The target is an MbtH-like domain-containing protein from Mycolicibacter.

Target sequence: MTITIADCKDGAHYSILLKHPRTHRYARWDAGHQMFVWQGNSEAHYEEPGQVAEILERVYPPDGQQEF

Starting minibinder: SSVEEEALRILNDPEVASIFRGLSPRARKAARRVVRELVRLKRKHNGKVEPHLVHRLKNKLIDKFEKKNPSEEDLDLLYILAKLAIKKLASQ

A model of the two together, with the target as the first chain:
């Protein structure tokens, strides 16, 4: 079944598909700000749910304690 | 005219300008507005604006443009340009 925003847990990581451009990302859900967050080369990137075409799956970093 | 001058400086940045040149005239108008409003937000908060507020404003402005049924290419490029402008503004 499709993962919805309501299914997302704060701090959990997801594979998501963005709308513009259509691009796959691994991102952390920030429930406090209602945004997906991922780390770029030197800065964090933020995206609102409205720009997410699909939340594909929950992912688990090999070391769940790392924040890189 | 410091907002307009800073906005023009961002739009003339080589990376931003490369994207700007690929936009249709209507999307170029939207891009100028996006950059101008981002500069205004940064100045309103003395350069200490939280990232989530910046990205929320970006989405709001581009959503307005999306309602005019632009091409997918214009939308893609406008989002890329806006994110790059946020990066350039953050590095000042």
């Amino acid at each position: 079944m499709t993962i919805t925003i309501a299914d997302c847990k704060d701090g959990a990581h997801y594979s998501i598909l963005l709308k513009h451009p259509r691009t796959h990302r691994y991102a952390r859900w920030d429930a406090g700000h209602q945004m997906f967050v991922w780390q770029g080369n030197s800065e964090a990137h933020y995206e609102e749910p409205g720009q997410v075409a699909e939340i594909l799956e929950r992912v688990y970093p090999p070391d769940g304690q790392q924040e890189f | 005219s410091s907002v307009e001058e800073e906005a023009l400086r961002i739009l003339n940045d080589p990376e931003v300008a490369s994207i700007f040149r690929g936009l249709s005239p209507r999307a170029r108008k939207a891009a100028r507005r996006v950059v101008r409003e981002l500069v205004r937000l940064k100045r309103k908060h003395n350069g200490k604006v939280e990232p989530h507020l910046v990205h929320r404003l970006k989405n709001k402005l581009i959503d307005k443009f999306e309602k005019k049924n632009p091409s997918e290419e214009d939308l893609d490029l406008l989002y890329i340009l806006a994110k790059l402008a946020i990066k350039k503004l953050a590095s000042q």

All structures here, and all verdicts on whether an edit helps, harms or preserves binding, are computed rather than measured.

## Mutant 1

Does the binder edit Y79L diminish predicted binding? Yes, and the starting design remains the incumbent. Y79, on helix 5, rests against target H20 and Q51 and hydrogen-bonds to Q51. With leucine, the complex cannot be modelled reliably. A flat ring with some polarity may suit these polar neighbours better than a branched hydrocarbon.

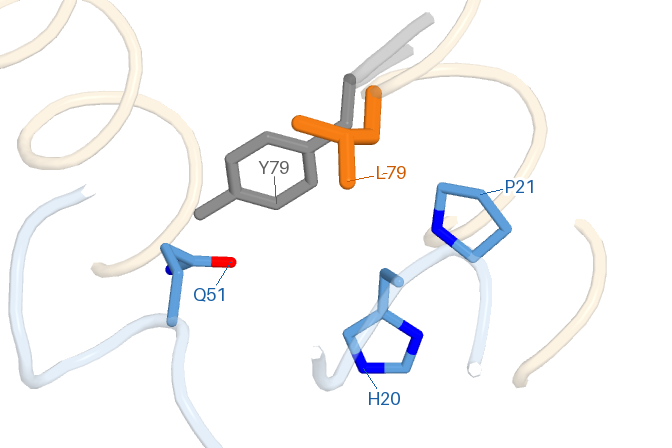
Y79L near target H20, P21 and Q51, with the old side chain gray, the new one orange and target residues blue. The close-ups each come from a single predicted structure, whose polar contacts are dashed; the discussion ignores those that don't recur across predictions.

## Mutant 2

Is the P51Y, E72N mutant predicted to bind worse than the incumbent? Yes, it is worse. Binder P51, on helix 4, lies against target Y46, while E72, on helix 5, grazes target H20. The mutant's placement is uncertain. Tyrosine may be too bulky for proline's spot, but either edit could be responsible.

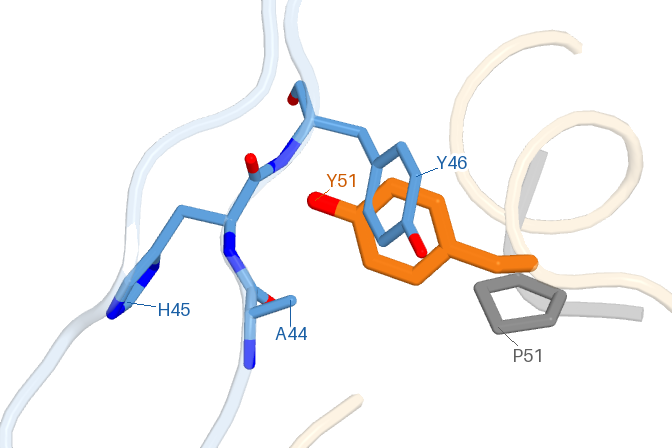
P51Y, overlaid on the earlier pose, near target A44, H45 and Y46.

## Mutant 3

Would E72L with D76E change predicted binding? Yes, it weakens, and no dependable pose emerges. Binder D76, on helix 5, hydrogen-bonds to target H20 and leans on P21. Glutamate keeps the charge but may overreach, while leucine removes a polar group beside the same histidine.

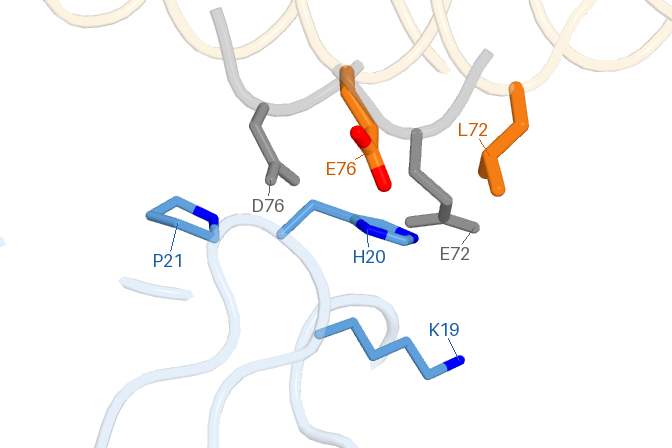
D76E and E72L near target K19, H20 and P21.

## Mutant 4

Is predicted binding diminished by D63T with D76K? Yes, and the docking becomes uncertain. Binder D63, on helix 4, hydrogen-bonds to target Q51, which threonine may struggle to reach. Lysine at 76 reverses the charge facing target H20 and cannot accept a hydrogen bond.

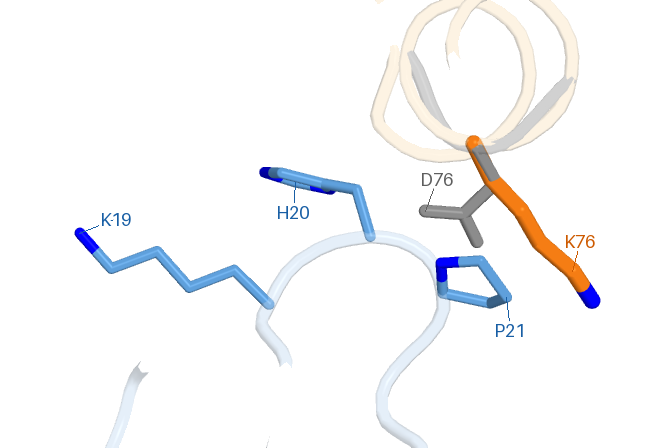
D76K, overlaid on the earlier pose, near target K19, H20 and P21.

## Mutant 5

Does the R56Y, E66Q, D76A mutant fare worse than the incumbent? Yes, its predicted binding is weaker and its pose unresolved. Binder R56, on helix 4, forms a salt bridge with target E48 and hydrogen-bonds to the backbone of H33. Tyrosine lacks that charge, and alanine lacks D76's hydrogen-bonding group. These losses plausibly outweigh the change at E66, which only brushes target H20.

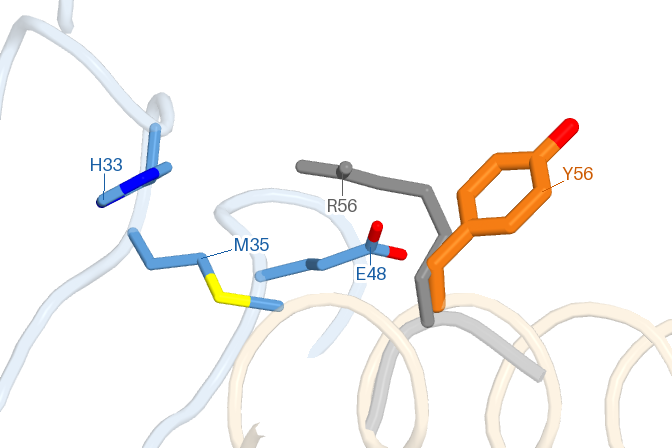
R56Y, overlaid on the earlier pose, near target H33, M35 and E48.

## Mutant 6

Would Y79H leave the binder binding any differently? Yes, more strongly by prediction, so it becomes the incumbent. Histidine still lies against target H20 and Q51, although the hydrogen bond to Q51 disappears, as does binder N59's packing against target E48. Those losses do not explain a gain. Given leucine's result, a compact polar ring may simply fit best.

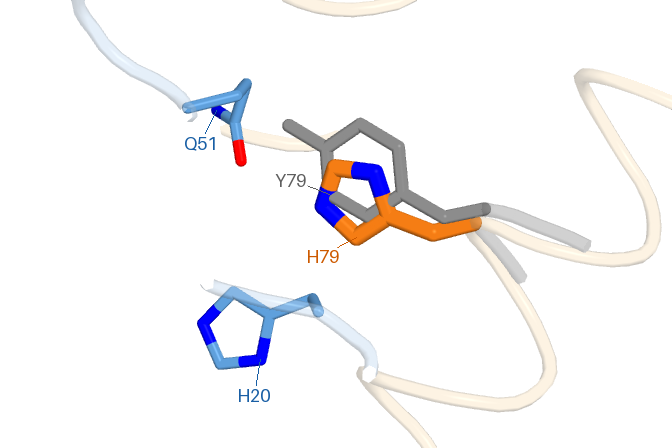
Y79H near target H20 and Q51.

## Mutant 7

Do R56F and K58P together diminish predicted binding? Yes, greatly, leaving no credible pose. Binder R56 and K58 form salt bridges with target E48 and E47, respectively. Both positive charges vanish, and proline may also disrupt helix 4.

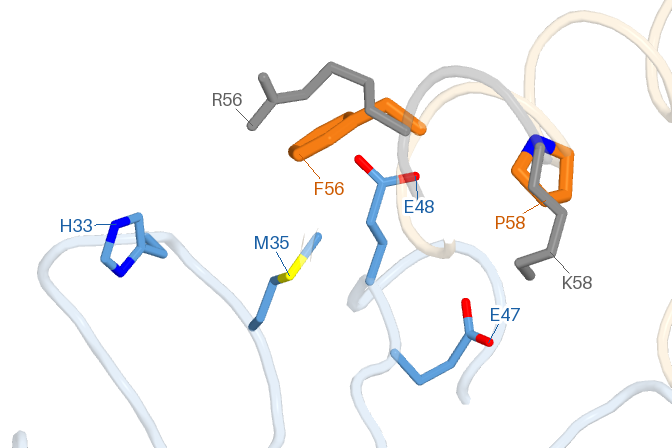
R56F and K58P, overlaid on the earlier pose, near target H33, M35, E47 and E48.

## Mutant 8

Is the N59Y, D76Y, K87Q mutant a worse predicted binder than the incumbent? Yes, far worse, with no trustworthy placement. Binder N59, on helix 4, hydrogen-bonds to target E47 and E48, and K87, on helix 5, touches target E43. Tyrosines may crowd the close polar contacts at 59 and 76, while glutamine removes a positive charge beside an acid.

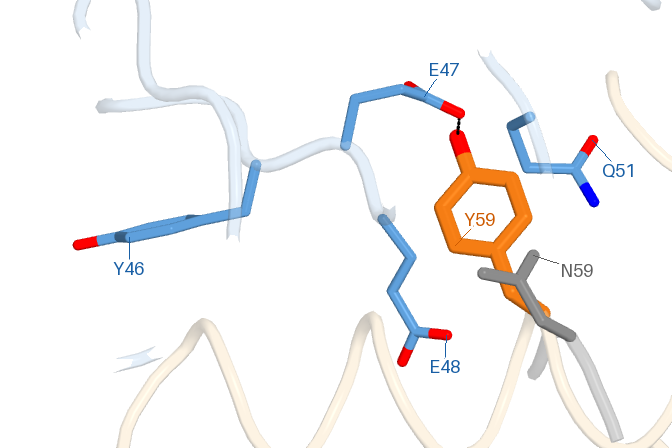
N59Y near target Y46, E47, E48 and Q51.

## Mutant 9

Would R56D with E72Y alter predicted binding? Yes, it weakens sharply, and the pose is in doubt. Aspartate at 56 probably repels target E48, which arginine attracts. Tyrosine also replaces binder E72, which in this incumbent hydrogen-bonds to target H20.

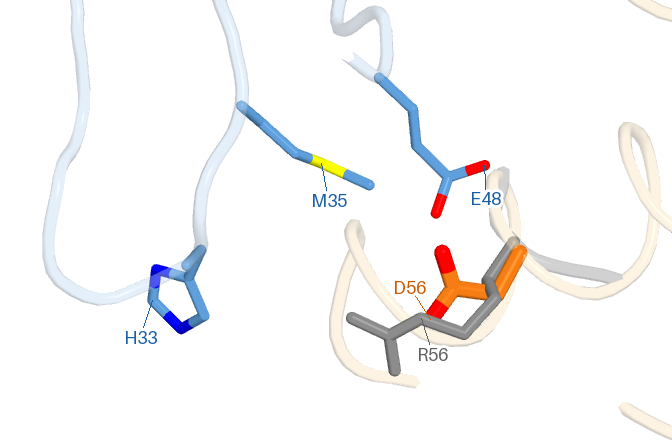
R56D, overlaid on the earlier pose, near target H33, M35 and E48.

## Mutant 10

Is predicted binding diminished in the N59Q mutant? Yes. Glutamine rests against target E48 but loses asparagine's hydrogen bonds to E47 and E48 and its contact with Q51. Binder H52 and R56 gain contacts with target Y46 and M35, respectively, without making up the difference. One extra methylene seems enough to misplace the amide.

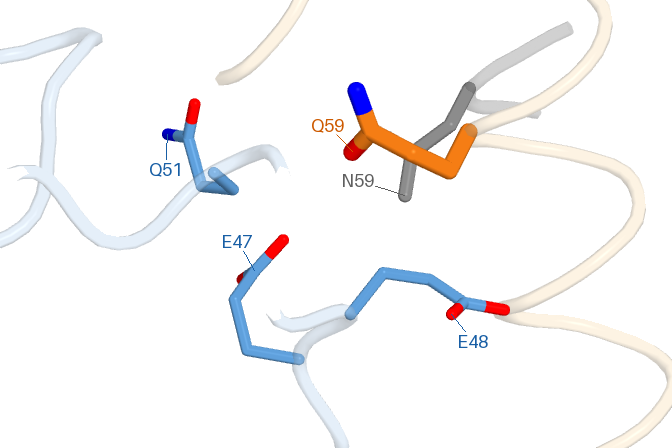
N59Q near target E47, E48 and Q51.

## Mutant 11

Is the E72D, I80V mutant worse than the incumbent? Yes, it is predicted to bind more weakly. Both edits shorten side chains on helix 5. D72 loses the hydrogen bond to target H20, while V80 still meets target P21, presumably with less nonpolar surface. Either could account for the decline.

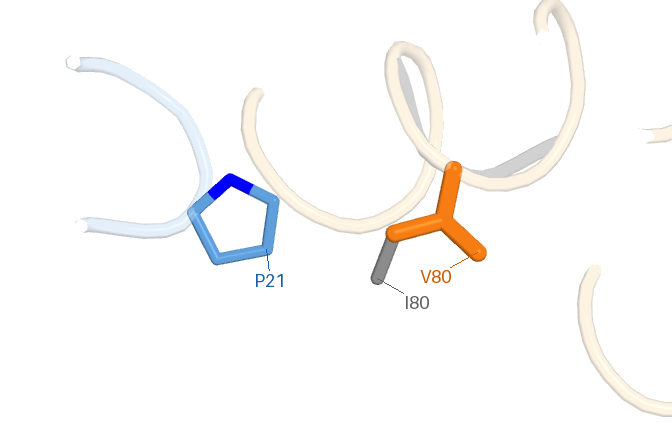
I80V near target P21.

## Mutant 12

Would K60R with L75I make a difference? Yes, predicted binding strengthens, and both edits are kept. On helix 4, K60 has no lasting target contact, whereas arginine forms a salt bridge with target E48. On helix 5, I75 sits against target H20 as leucine does. The new charge pairing is an appealing explanation, but neither edit is tested alone.

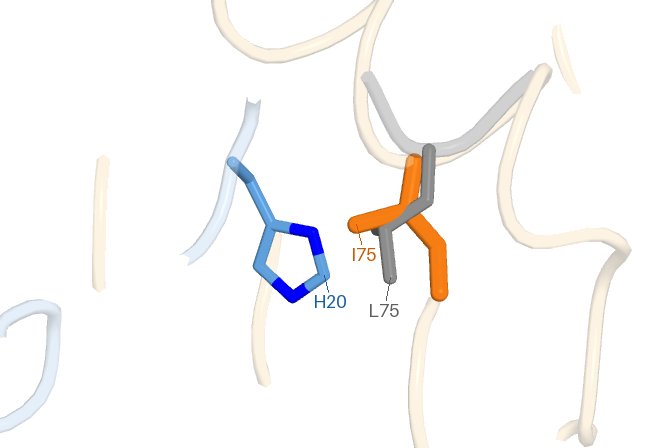
L75I near target H20.

## Mutant 13

Do H55F, P70A and A90V together diminish predicted binding? No, they enhance it, and all join the incumbent. On helix 4, H55 lies against target Y46 and hydrogen-bonds to its backbone. Phenylalanine gives up that bond but contacts both H45 and Y46. Binder H52 also gains contact with Y46, while binder K83 loses its salt bridge to target E47. Broader ring packing may drive the gain, though positions 70 and 90, which make no steady target contact, could contribute indirectly.

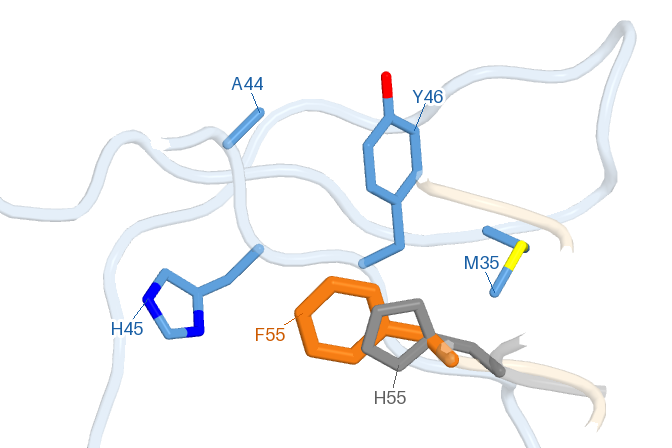
H55F near target M35, A44, H45 and Y46.

## Mutant 14

Is N12A worse at binding than the incumbent? No, it is predicted to be about equivalent, and is not adopted. Neither side chain at this helix 1 position engages the target.

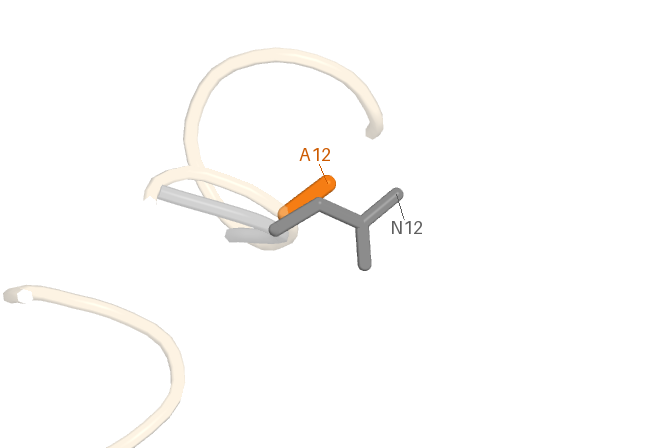
N12A, with no target residue close enough to draw.

## Mutant 15

Would F55Q with D76L shift predicted binding? Yes, it becomes much weaker, with no reliable docking. Glutamine removes the ring lying against target H45 and Y46, and leucine cannot hydrogen-bond to target H20. Every mutant replacing D76 fares worse, though each also carries another edit.

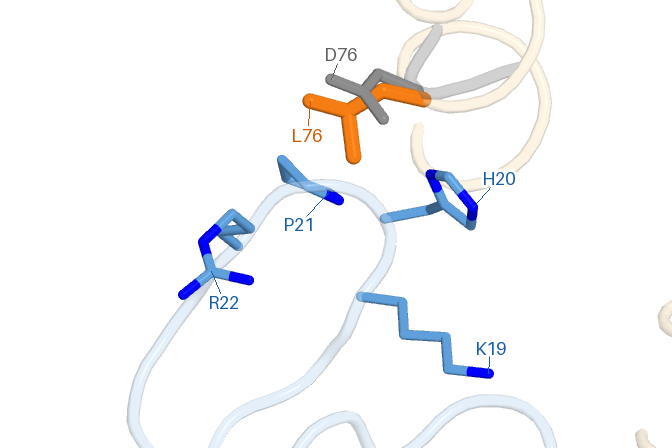
D76L, overlaid on the earlier pose, near target K19, H20, P21 and R22.

## Mutant 16

Does E66T diminish predicted binding? No, it is essentially undiminished, and the incumbent stands. Threonine loses this helix 4 position's faint touch on target H20, which apparently matters little.

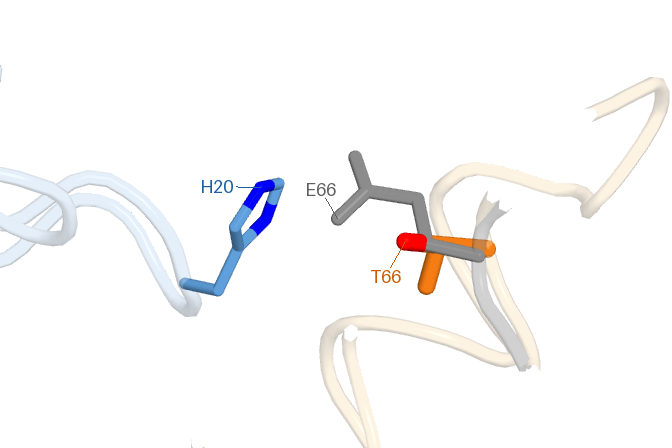
E66T near target H20.

## Mutant 17

Is S18A a worse binder than the incumbent? No, the prediction is about the same, and serine stays. This helix 2 position has no persistent target contact with or without its hydroxyl.

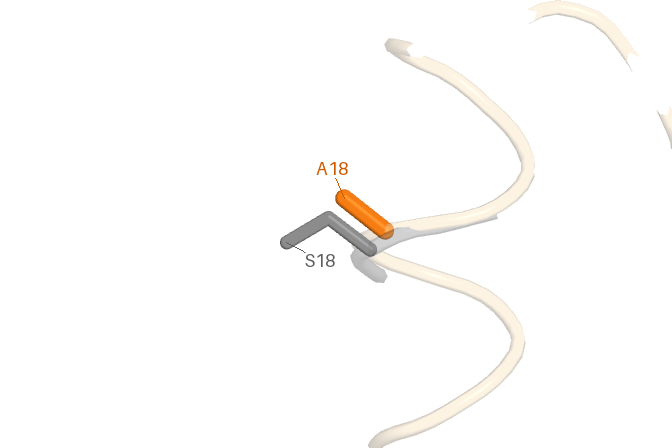
S18A, with no target residue close enough to draw.

## Mutant 18

Would K29R with V54L leave binding any different? Yes, it is predicted to be stronger, and both edits carry forward. Neither position, on helices 3 and 4 respectively, holds a target contact before or after. Binder D63 regains its hydrogen bond to target Q51, perhaps through a subtle shift in helix packing, but the contacts do not show how.

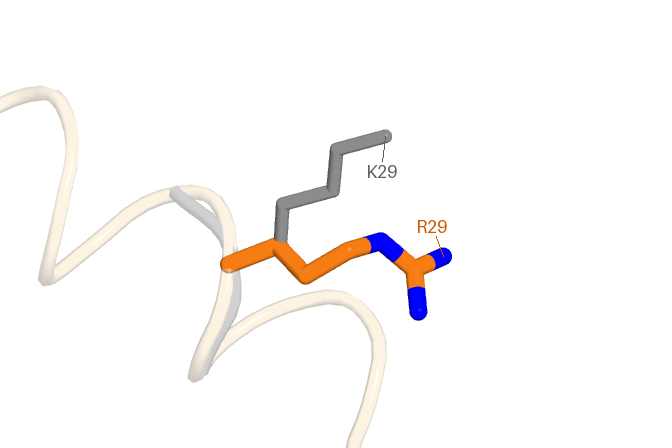
K29R, with no target residue close enough to draw.

## Mutant 19

Is predicted binding diminished by H52L, F55W and K58N? Yes, severely, and the pose becomes uncertain. Binder H52 nestles against target H33, M35 and Y46, a fit leucine may not reproduce. Tryptophan may overfill F55's site, and asparagine lacks the charge that pairs K58 with target E47. The three effects cannot be separated.

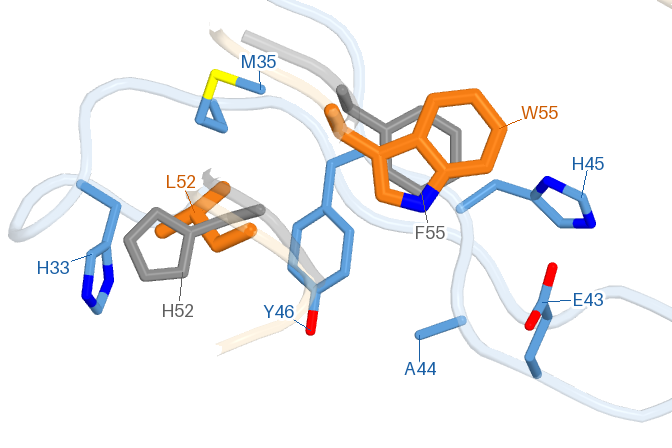
H52L and F55W near target H33, M35, E43, A44, H45 and Y46.

## What the target wants

The best design is mutant 18, carrying K29R, V54L, H55F, K60R, P70A, L75I, Y79H and A90V. It is predicted to bind far better than the start, with a confidently modelled interface.

Final sequence: SSVEEEALRILNDPEVASIFRGLSPRARRAARRVVRELVRLKRKHNGKVEPHLLFRLKNRLIDKFEKKNASEEDIDLLHILAKLAIKKLVSQ

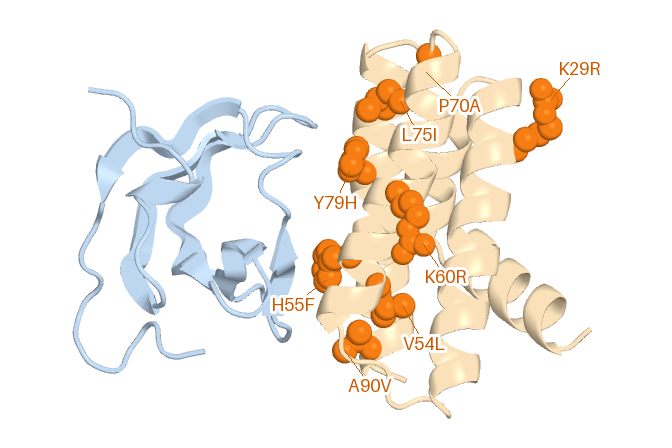
The final complex, with the target pale blue, the binder pale orange and side chains that differ from the start as orange spheres.

On binder helix 4, the predictions favor P51, H52 and F55 gathered around target Y46, with phenylalanine also covering H45. Target E47 and E48 call for positive charges at binder 58 and 56, and a short amide at 59. Binder D63 hydrogen-bonds to target Q51. R60 arrives with a gain, but its salt bridge is not among the final model's contacts.

On helix 5, the predictions favor aspartate at 76 to hydrogen-bond with target H20, histidine at 79 against H20 and Q51, and nonpolar isoleucines at 75 and 80 against H20 and P21. Binder K87 meets target E43.

Single edits argue against leucine at 79 and glutamine at 59. Combined edits suggest, less firmly, avoiding replacement of E72 or D76, loss of positive charge at 56 or 58, larger rings at 51, 55 or 59, and proline within helix 4.